The target is a death domain-containing protein from the sponge Amphimedon queenslandica, and the sequence here may be just one domain of it.

Target sequence: AETSESPPSKRSRTVQPTGLLDTSNLIDVLDVLGKHGYSGVSYYKLGLRLGLHSGTLDVIEKDNKGDTNSCLRKCLTAWLEQRDSVMRRGRPTYDTLIQALRDEGENAVADGIERDINSKE

The starting design is a 91-residue minibinder: SVDELHRETIERLERYERELRNDPEAARAVRELRERMEEMFRKMQERGELRGGELPDSWLDLLIKAFEIVARARAREEDRAMEEARRRQQQ

Co-folded model of the target and the binder:
Amino acid sequence: AETSESPPSKRSRTVQPTGLLDTSNLIDVLDVLGKHGYSGVSYYKLGLRLGLHSGTLDVIEKDNKGDTNSCLRKCLTAWLEQRDSVMRRGRPTYDTLIQALRDEGENAVADGIERDINSKE
Amino acid sequence: SVDELHRETIERLERYERELRNDPEAARAVRELRERMEEMFRKMQERGELRGGELPDSWLDLLIKAFEIVARARAREEDRAMEEARRRQQQ
């Protein structure tokens, strides 16, 4: 069928041979971050590492003040939408996310995510 | 489609609820959030508010809360299992 699902891809969000993520993967990304203990308190720094501009992150913070979970979600959504300079930091993939987490010192989270995706889940 | 994503997410939460059978307060809390998510989705479908094929922010906020409850309950279960193993070795 030519009619696609909500994401731009014709395939399911869980079957991406290139590893490219989009907004249909937001729930999976949130799940795996939560599973491995990422609190989201440092979402702003994560967003910068992923290539989002401070202007974008400042708006997210202002619009969702005091709600760390909403801020993290909006940050990840912007990343998966490839906003700002995200493409210069690498395509939205689990590898890119893992590296950004390691660069912030969230090595335990990064290790857990890496283990999960290497086990096909 | 947004319908498929919603269904898959609800099924995921139902699996997590069953996983938490040894933590009934956590399982109940996840169930209550899931039920609110289902009702919210149903109402938004009836109102045509799911145009554009995206899950609404309010629905996603509930989901994140459910994921947090699951993660914390998993950590507690791991701690209990470790403590039980230590006690068995010391007897």

The site is mostly helical, with the target's hydrophobic I27 and L30 lying among charged and polar residues such as D28, D31, N69, R73 and K74. The binder meets it with helices 1 and 3. Every structure and every change in binding described here is computed, not measured. Each trial mutates the current lead, the best design so far, and is compared with it.

## Trial 1: position 74

What does R74F do on the binder's helix 3? Predicted affinity falls sharply. The arginine only grazes the target's K35, yet with phenylalanine the binder has no reliable pose. So light a contact does not explain the loss.

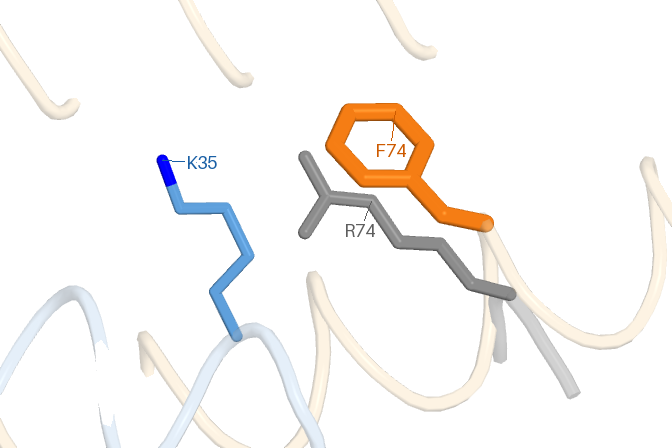
R74F beside the target's K35, with the old side chain in gray, the new one in orange and target residues in blue. The close-ups each come from a single predicted structure, whose polar contacts are dashed; the text counts only contacts that most of the models share.

## Trial 2: position 1

Does S1D, at the binder's N-terminus, make a difference? Predicted affinity stays about level. Neither serine nor aspartate holds a lasting contact with the target, and the starting design remains the current lead.

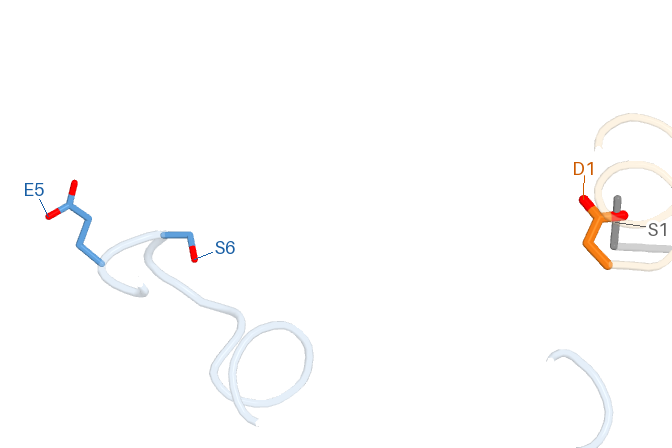
S1D with the target's E5 and S6.

## Trial 3: positions 5 and 16

What happens with L5Y and Y16T together on helix 1? Predicted affinity is lower. L5 rests on the target's I27, while Y16 lies against its D31 and hydrogen-bonds to it. The variant cannot be placed with confidence, and either mutation could be responsible.

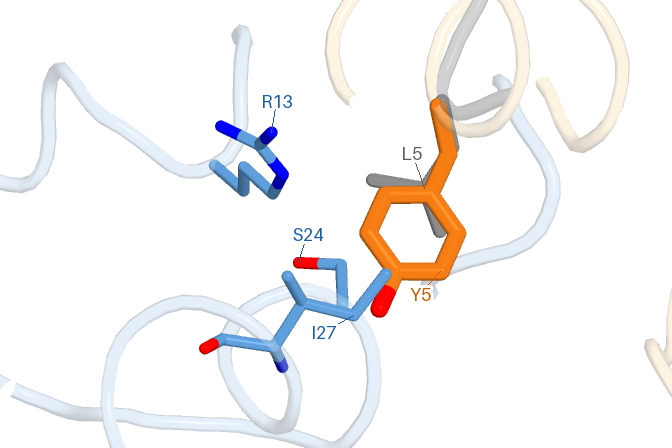
L5Y, laid onto the earlier design's pose, with the target's R13, S24 and I27.

## Trial 4: positions 12 and 57

How does the binder fare with R12Q and D57S? Predicted affinity drops steeply. R12 on helix 1 forms salt bridges with the target's D28 and D31, and D57 on helix 3 with its R73 and K74. Neutral side chains cannot form these pairs, which may be why the pose becomes uncertain, though the two effects cannot be separated.

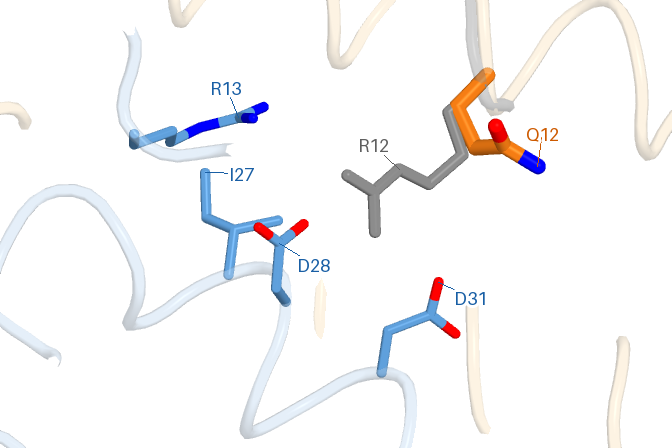
R12Q, laid onto the earlier design's pose, with the target's R13, I27, D28 and D31.

## Trial 5: positions 53 and 67

What comes of pairing G53D with F67Y? Predicted affinity is far lower, with no dependable pose. G53 sits in a loop without steady target contact, whereas F67 on helix 3 presses against the target's I27, L30 and D31. That makes F67Y the likelier cause, but this pair cannot prove it.

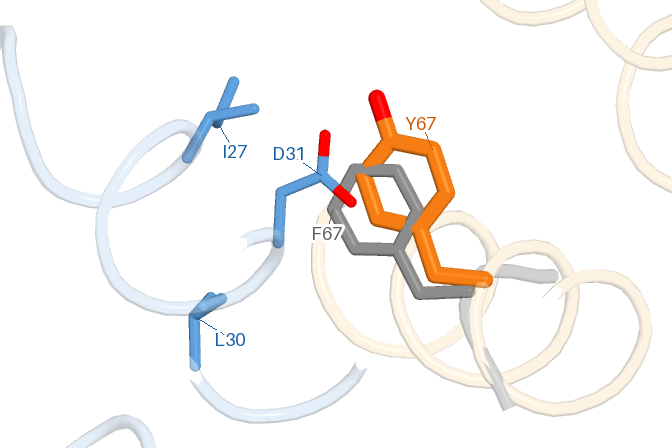
F67Y, laid onto the earlier design's pose, with the target's I27, L30 and D31.

## Trial 6: positions 40 and 71

And M40I combined with A71G? Predicted affinity rises sharply, making this the current lead. Position 40, on helix 2, has no steady target contact before or after. On helix 3, A71 brushes the target's G34, and glycine brushes both G34 and K35. The binder's E68 also loses its hydrogen bond to the target's N69. A smaller residue at 71 might let the helix settle closer, but the contacts do not explain the gain, and neither mutation can claim it alone.

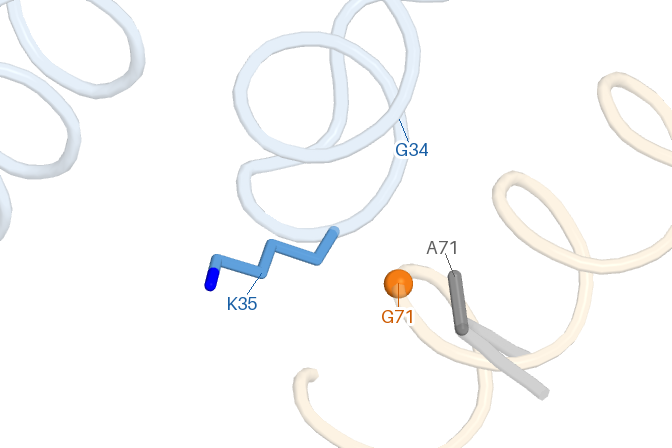
A71G with the target's G34 and K35.

## Trial 7: position 9

What does T9Y bring to helix 1? A large fall in predicted affinity. In the current lead, T9 lightly touches the target's I27. With tyrosine no clear pose emerges, perhaps because the ring needs more room than this spot offers.

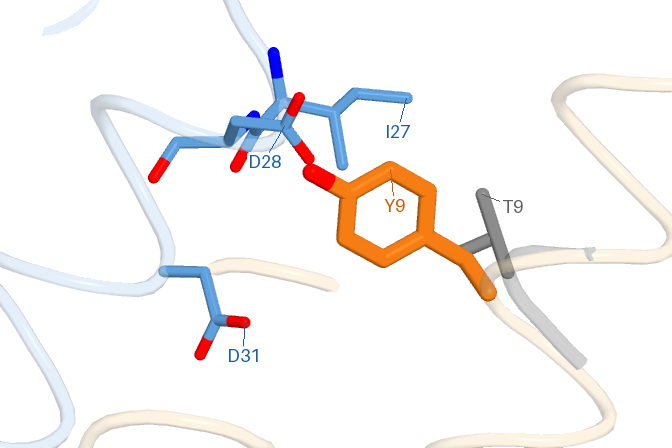
T9Y, laid onto the earlier design's pose, with the target's I27, D28 and D31.

## Trial 8: position 16

How does Y16N perform? Predicted affinity is much lower, and the binder's placement is uncertain. Tyrosine both lies against the target's D31 and hydrogen-bonds to it. Asparagine, like the threonine tried earlier, can form hydrogen bonds but probably lacks the reach and surface to do both jobs.

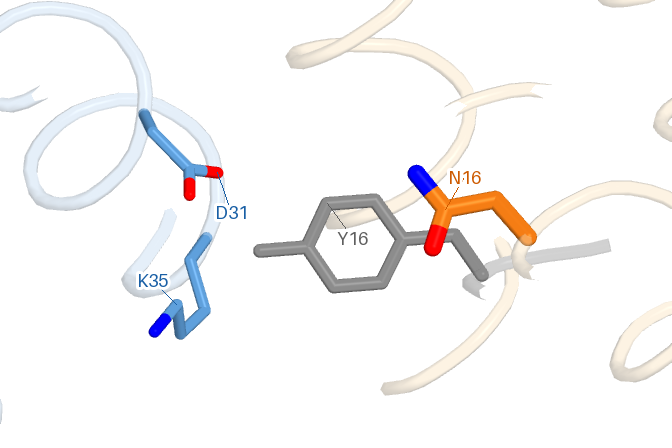
Y16N with the target's D31 and K35.

## Trial 9: position 61

What follows from D61E, which lengthens a helix 3 side chain by one carbon? Predicted affinity falls a long way. Both acids form a salt bridge with the target's R73 and sit near its like-charged D67, but only aspartate nestles against its S70 and hydrogen-bonds there. The binder's E68 regains its bond to the target's N69, yet losing the fit at S70 seems to matter more in this lead.

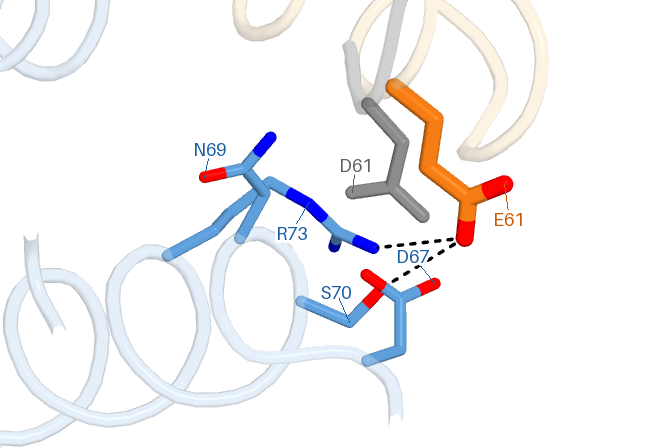
D61E with the target's D67, N69, S70 and R73.

## Trial 10: position 68

What about E68D, which shortens an acid on the same helix? Predicted affinity is far lower. Glutamate skims the target's G34 and N69, while aspartate keeps no steady contact. Such faint contacts hardly account for the drop, though aspartate's weaker preference for helices could contribute.

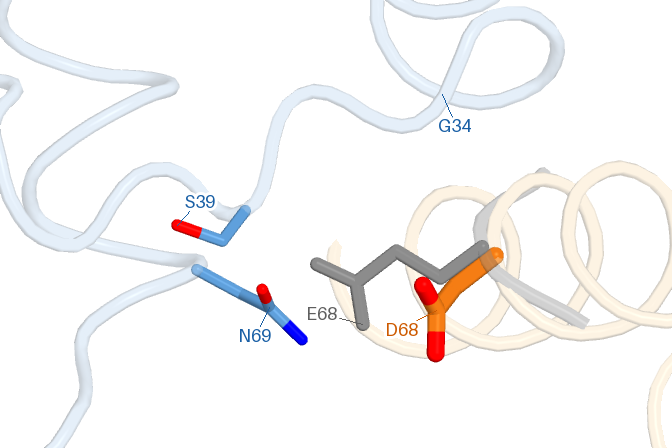
E68D with the target's G34, S39 and N69.

## Trial 11: position 67

What does F67Y do by itself? Predicted affinity plunges, and no trustworthy pose remains. The only addition is a hydroxyl on the ring that lies against the target's I27, L30 and D31. It may be crowded there, or buried without a hydrogen-bond partner.

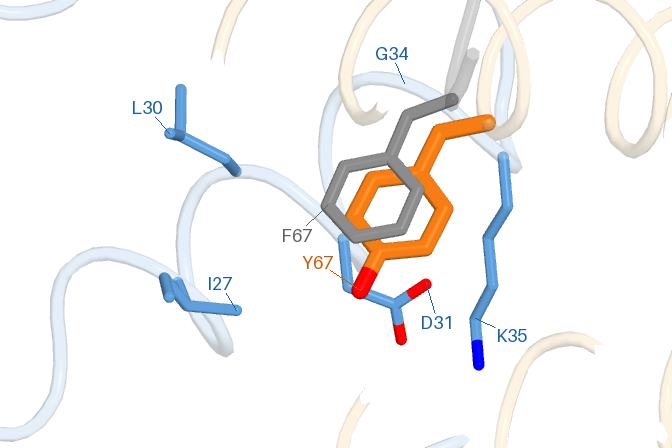
F67Y with the target's I27, L30, D31, G34 and K35.

## Trial 12: position 60

How does L60W on helix 3 compare? Predicted affinity is higher, and the variant becomes the current lead. Leucine contacts the target's I27 and R73. Tryptophan keeps both and extends to L26 and L30, so its broad ring plausibly covers more hydrophobic surface.

Other contacts shift too. The binder's Y16 gains a hydrogen bond to the target's K35, and its V70 now leans on that lysine. The binder's D61 swaps its hydrogen bond from the target's S70 to N69 and loses its salt bridge with R73, against which the binder's D57 no longer packs.

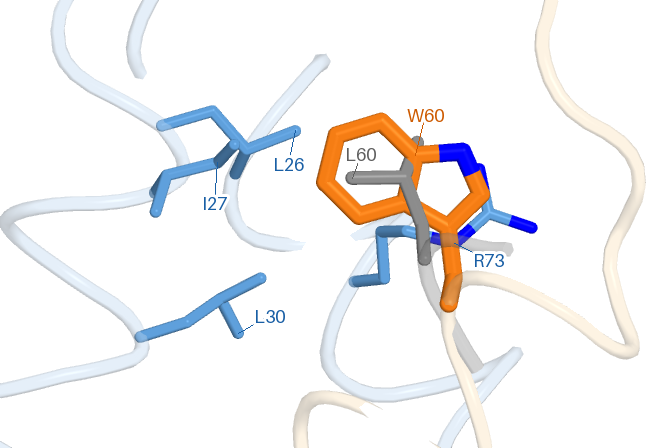
L60W with the target's L26, I27, L30 and R73.

## Trial 13: positions 60 and 67

What is the effect of W60D together with F67N? Predicted affinity falls heavily, leaving no convincing pose. Both binder rings cover the target's I27 and L30, and small polar side chains are probably poor partners for that oily patch. Each mutation's share is unknown.

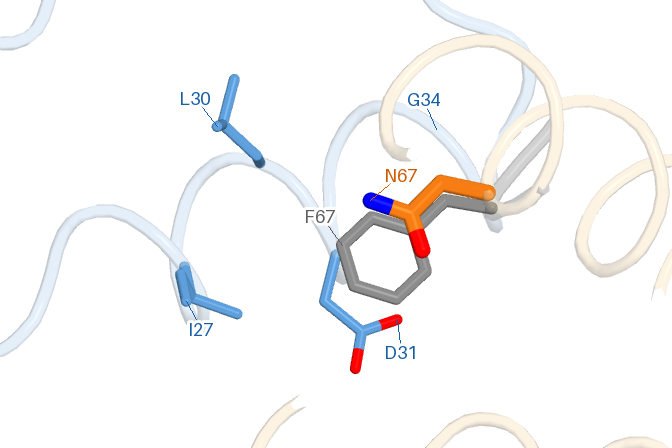
F67N, laid onto the earlier design's pose, with the target's I27, L30, D31 and G34.

## Trial 14: position 64

What does I64M change on helix 3? Predicted affinity rises, and the mutation joins the current lead. Isoleucine sits against the target's L30 and N69, and methionine reaches L72 as well. A longer, unbranched hydrophobic chain appears to fit farther into the site.

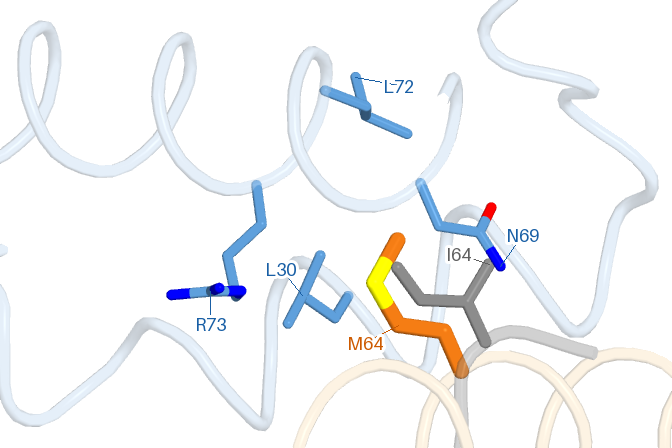
I64M with the target's L30, N69, L72 and R73.

## Trial 15: position 67

How does F67Y behave alongside W60 and M64? Predicted affinity is again far lower. Phenylalanine still lies on the target's I27, L30 and D31, and tyrosine again leaves the pose unresolved. The hydroxyl seems unwelcome even with these new neighbors.

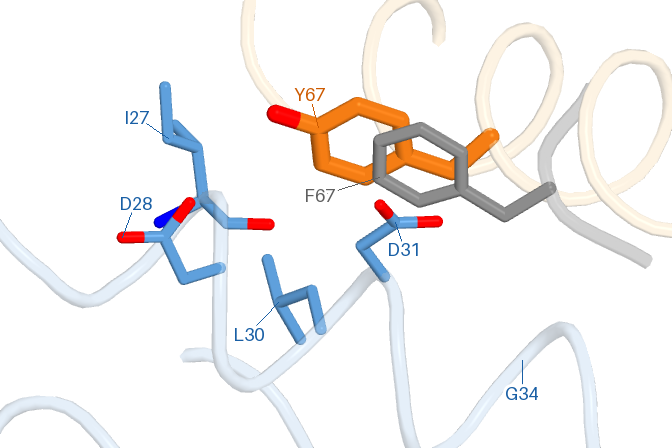
F67Y with the target's I27, D28, L30, D31 and G34.

## Trial 16: position 64

Where does M64F take the design? To a lower predicted affinity. The ring keeps the target's L30 and N69 but misses L72, suggesting that shape counts for more than bulk. The binder's T9 and W59 slip off the target's I27 as R12 moves onto it, and the binder's D57 loses its salt bridge with the target's K74 and nears the like-charged D67.

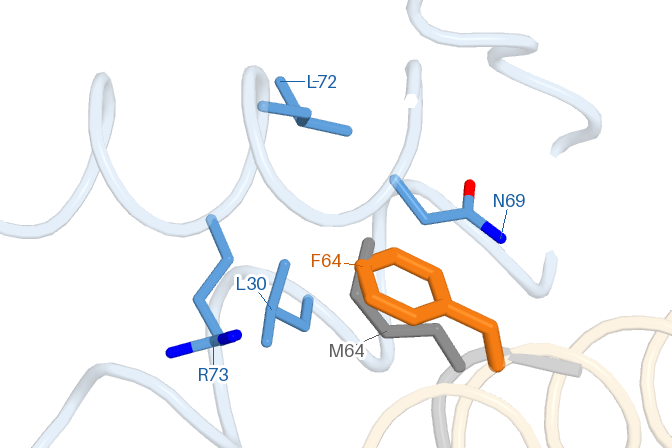
M64F with the target's L30, N69, L72 and R73.

## Trial 17: position 64

And M64E at the same position? Predicted affinity drops sharply. Glutamate touches only the target's N69, giving up L30 and L72, as might be expected of a charge beside leucines. The binder's D57 again parts from the target's K74 and approaches its D67.

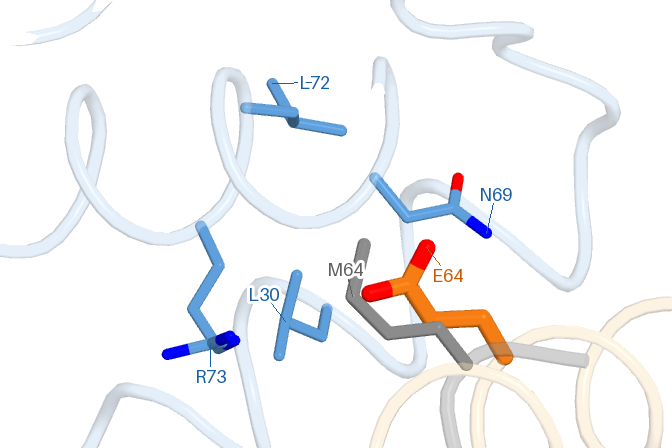
M64E with the target's L30, N69, L72 and R73.

## Trial 18: position 5

Does L5F on helix 1 shift the balance? Predicted affinity is essentially unchanged, so the current lead stays. Either side chain rests on the target's I27. The binder's R12 gains contact with that isoleucine while W59 and W60 lose it, apparently with little net effect.

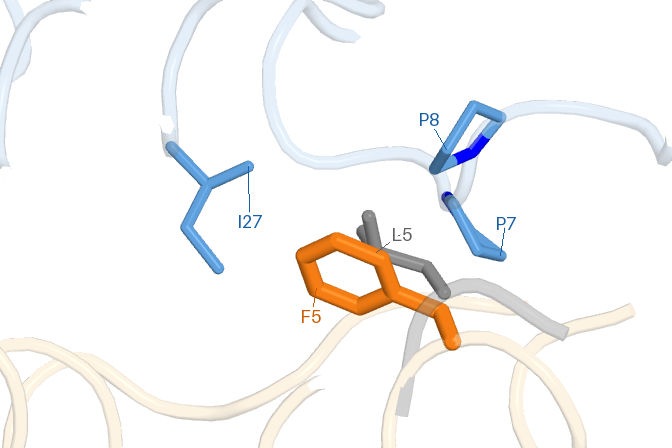
L5F with the target's P7, P8 and I27.

## Trial 19: position 61

What does D61E do in the present lead? Predicted affinity holds about steady, and the mutation is not kept. Both acids hydrogen-bond to the target's N69 near its D67. Glutamate adds packing on N69, while the binder's D57 and V70 lose their links to the target's K74 and K35, respectively. Unlike in trial 9, there is no bond to the target's S70 to lose, which may explain the different result.

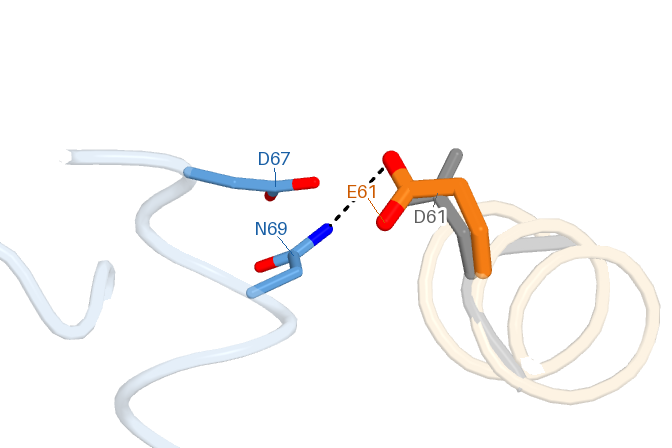
D61E with the target's D67 and N69.

## What this target wants

The best design overall comes from trial 14 and carries M40I, L60W, I64M and A71G. Its predicted affinity is far higher than the starting design's, and its interface is modelled with confidence.

Final sequence: SVDELHRETIERLERYERELRNDPEAARAVRELRERMEEIFRKMQERGELRGGELPDSWWDLLMKAFEIVGRARAREEDRAMEEARRRQQQ

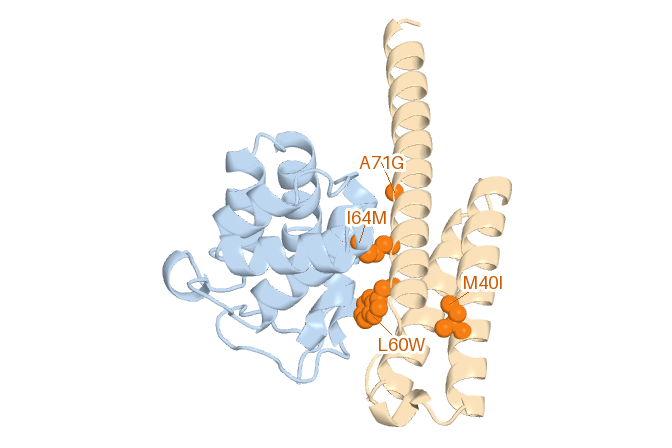
The final complex, with the target in pale blue, the binder in pale orange and side chains that differ from the start as orange spheres.

The predictions favor well-fitted hydrophobic cover over the target's L26, I27, L30 and L72. Helix 3 supplies most of it, with tryptophan at 60, flexible methionine at 64 and phenylalanine at 67. The binder's L5, T9, W59 and L63 also gather around the target's I27, and position 5 accepts phenylalanine too.

Around that patch, the modelled interface has complementary polar groups: the binder's R12 pairs with the target's D28 and D31, its Y16 with D31 and K35, and its D57 with R73 and K74. The predictions favor keeping these, along with the binder's E68 and R74, and I40 and G71 as a pair. At 61, aspartate suits both leads in which it is tested, while glutamate suits only the later one.

The changes to avoid, by the same predictions, are tyrosine at 9 or 67, a short side chain at 16, a rigid ring or an acid at 64, neutralizing 12 and 57 together, and replacing the rings at 60 and 67 with small polar residues.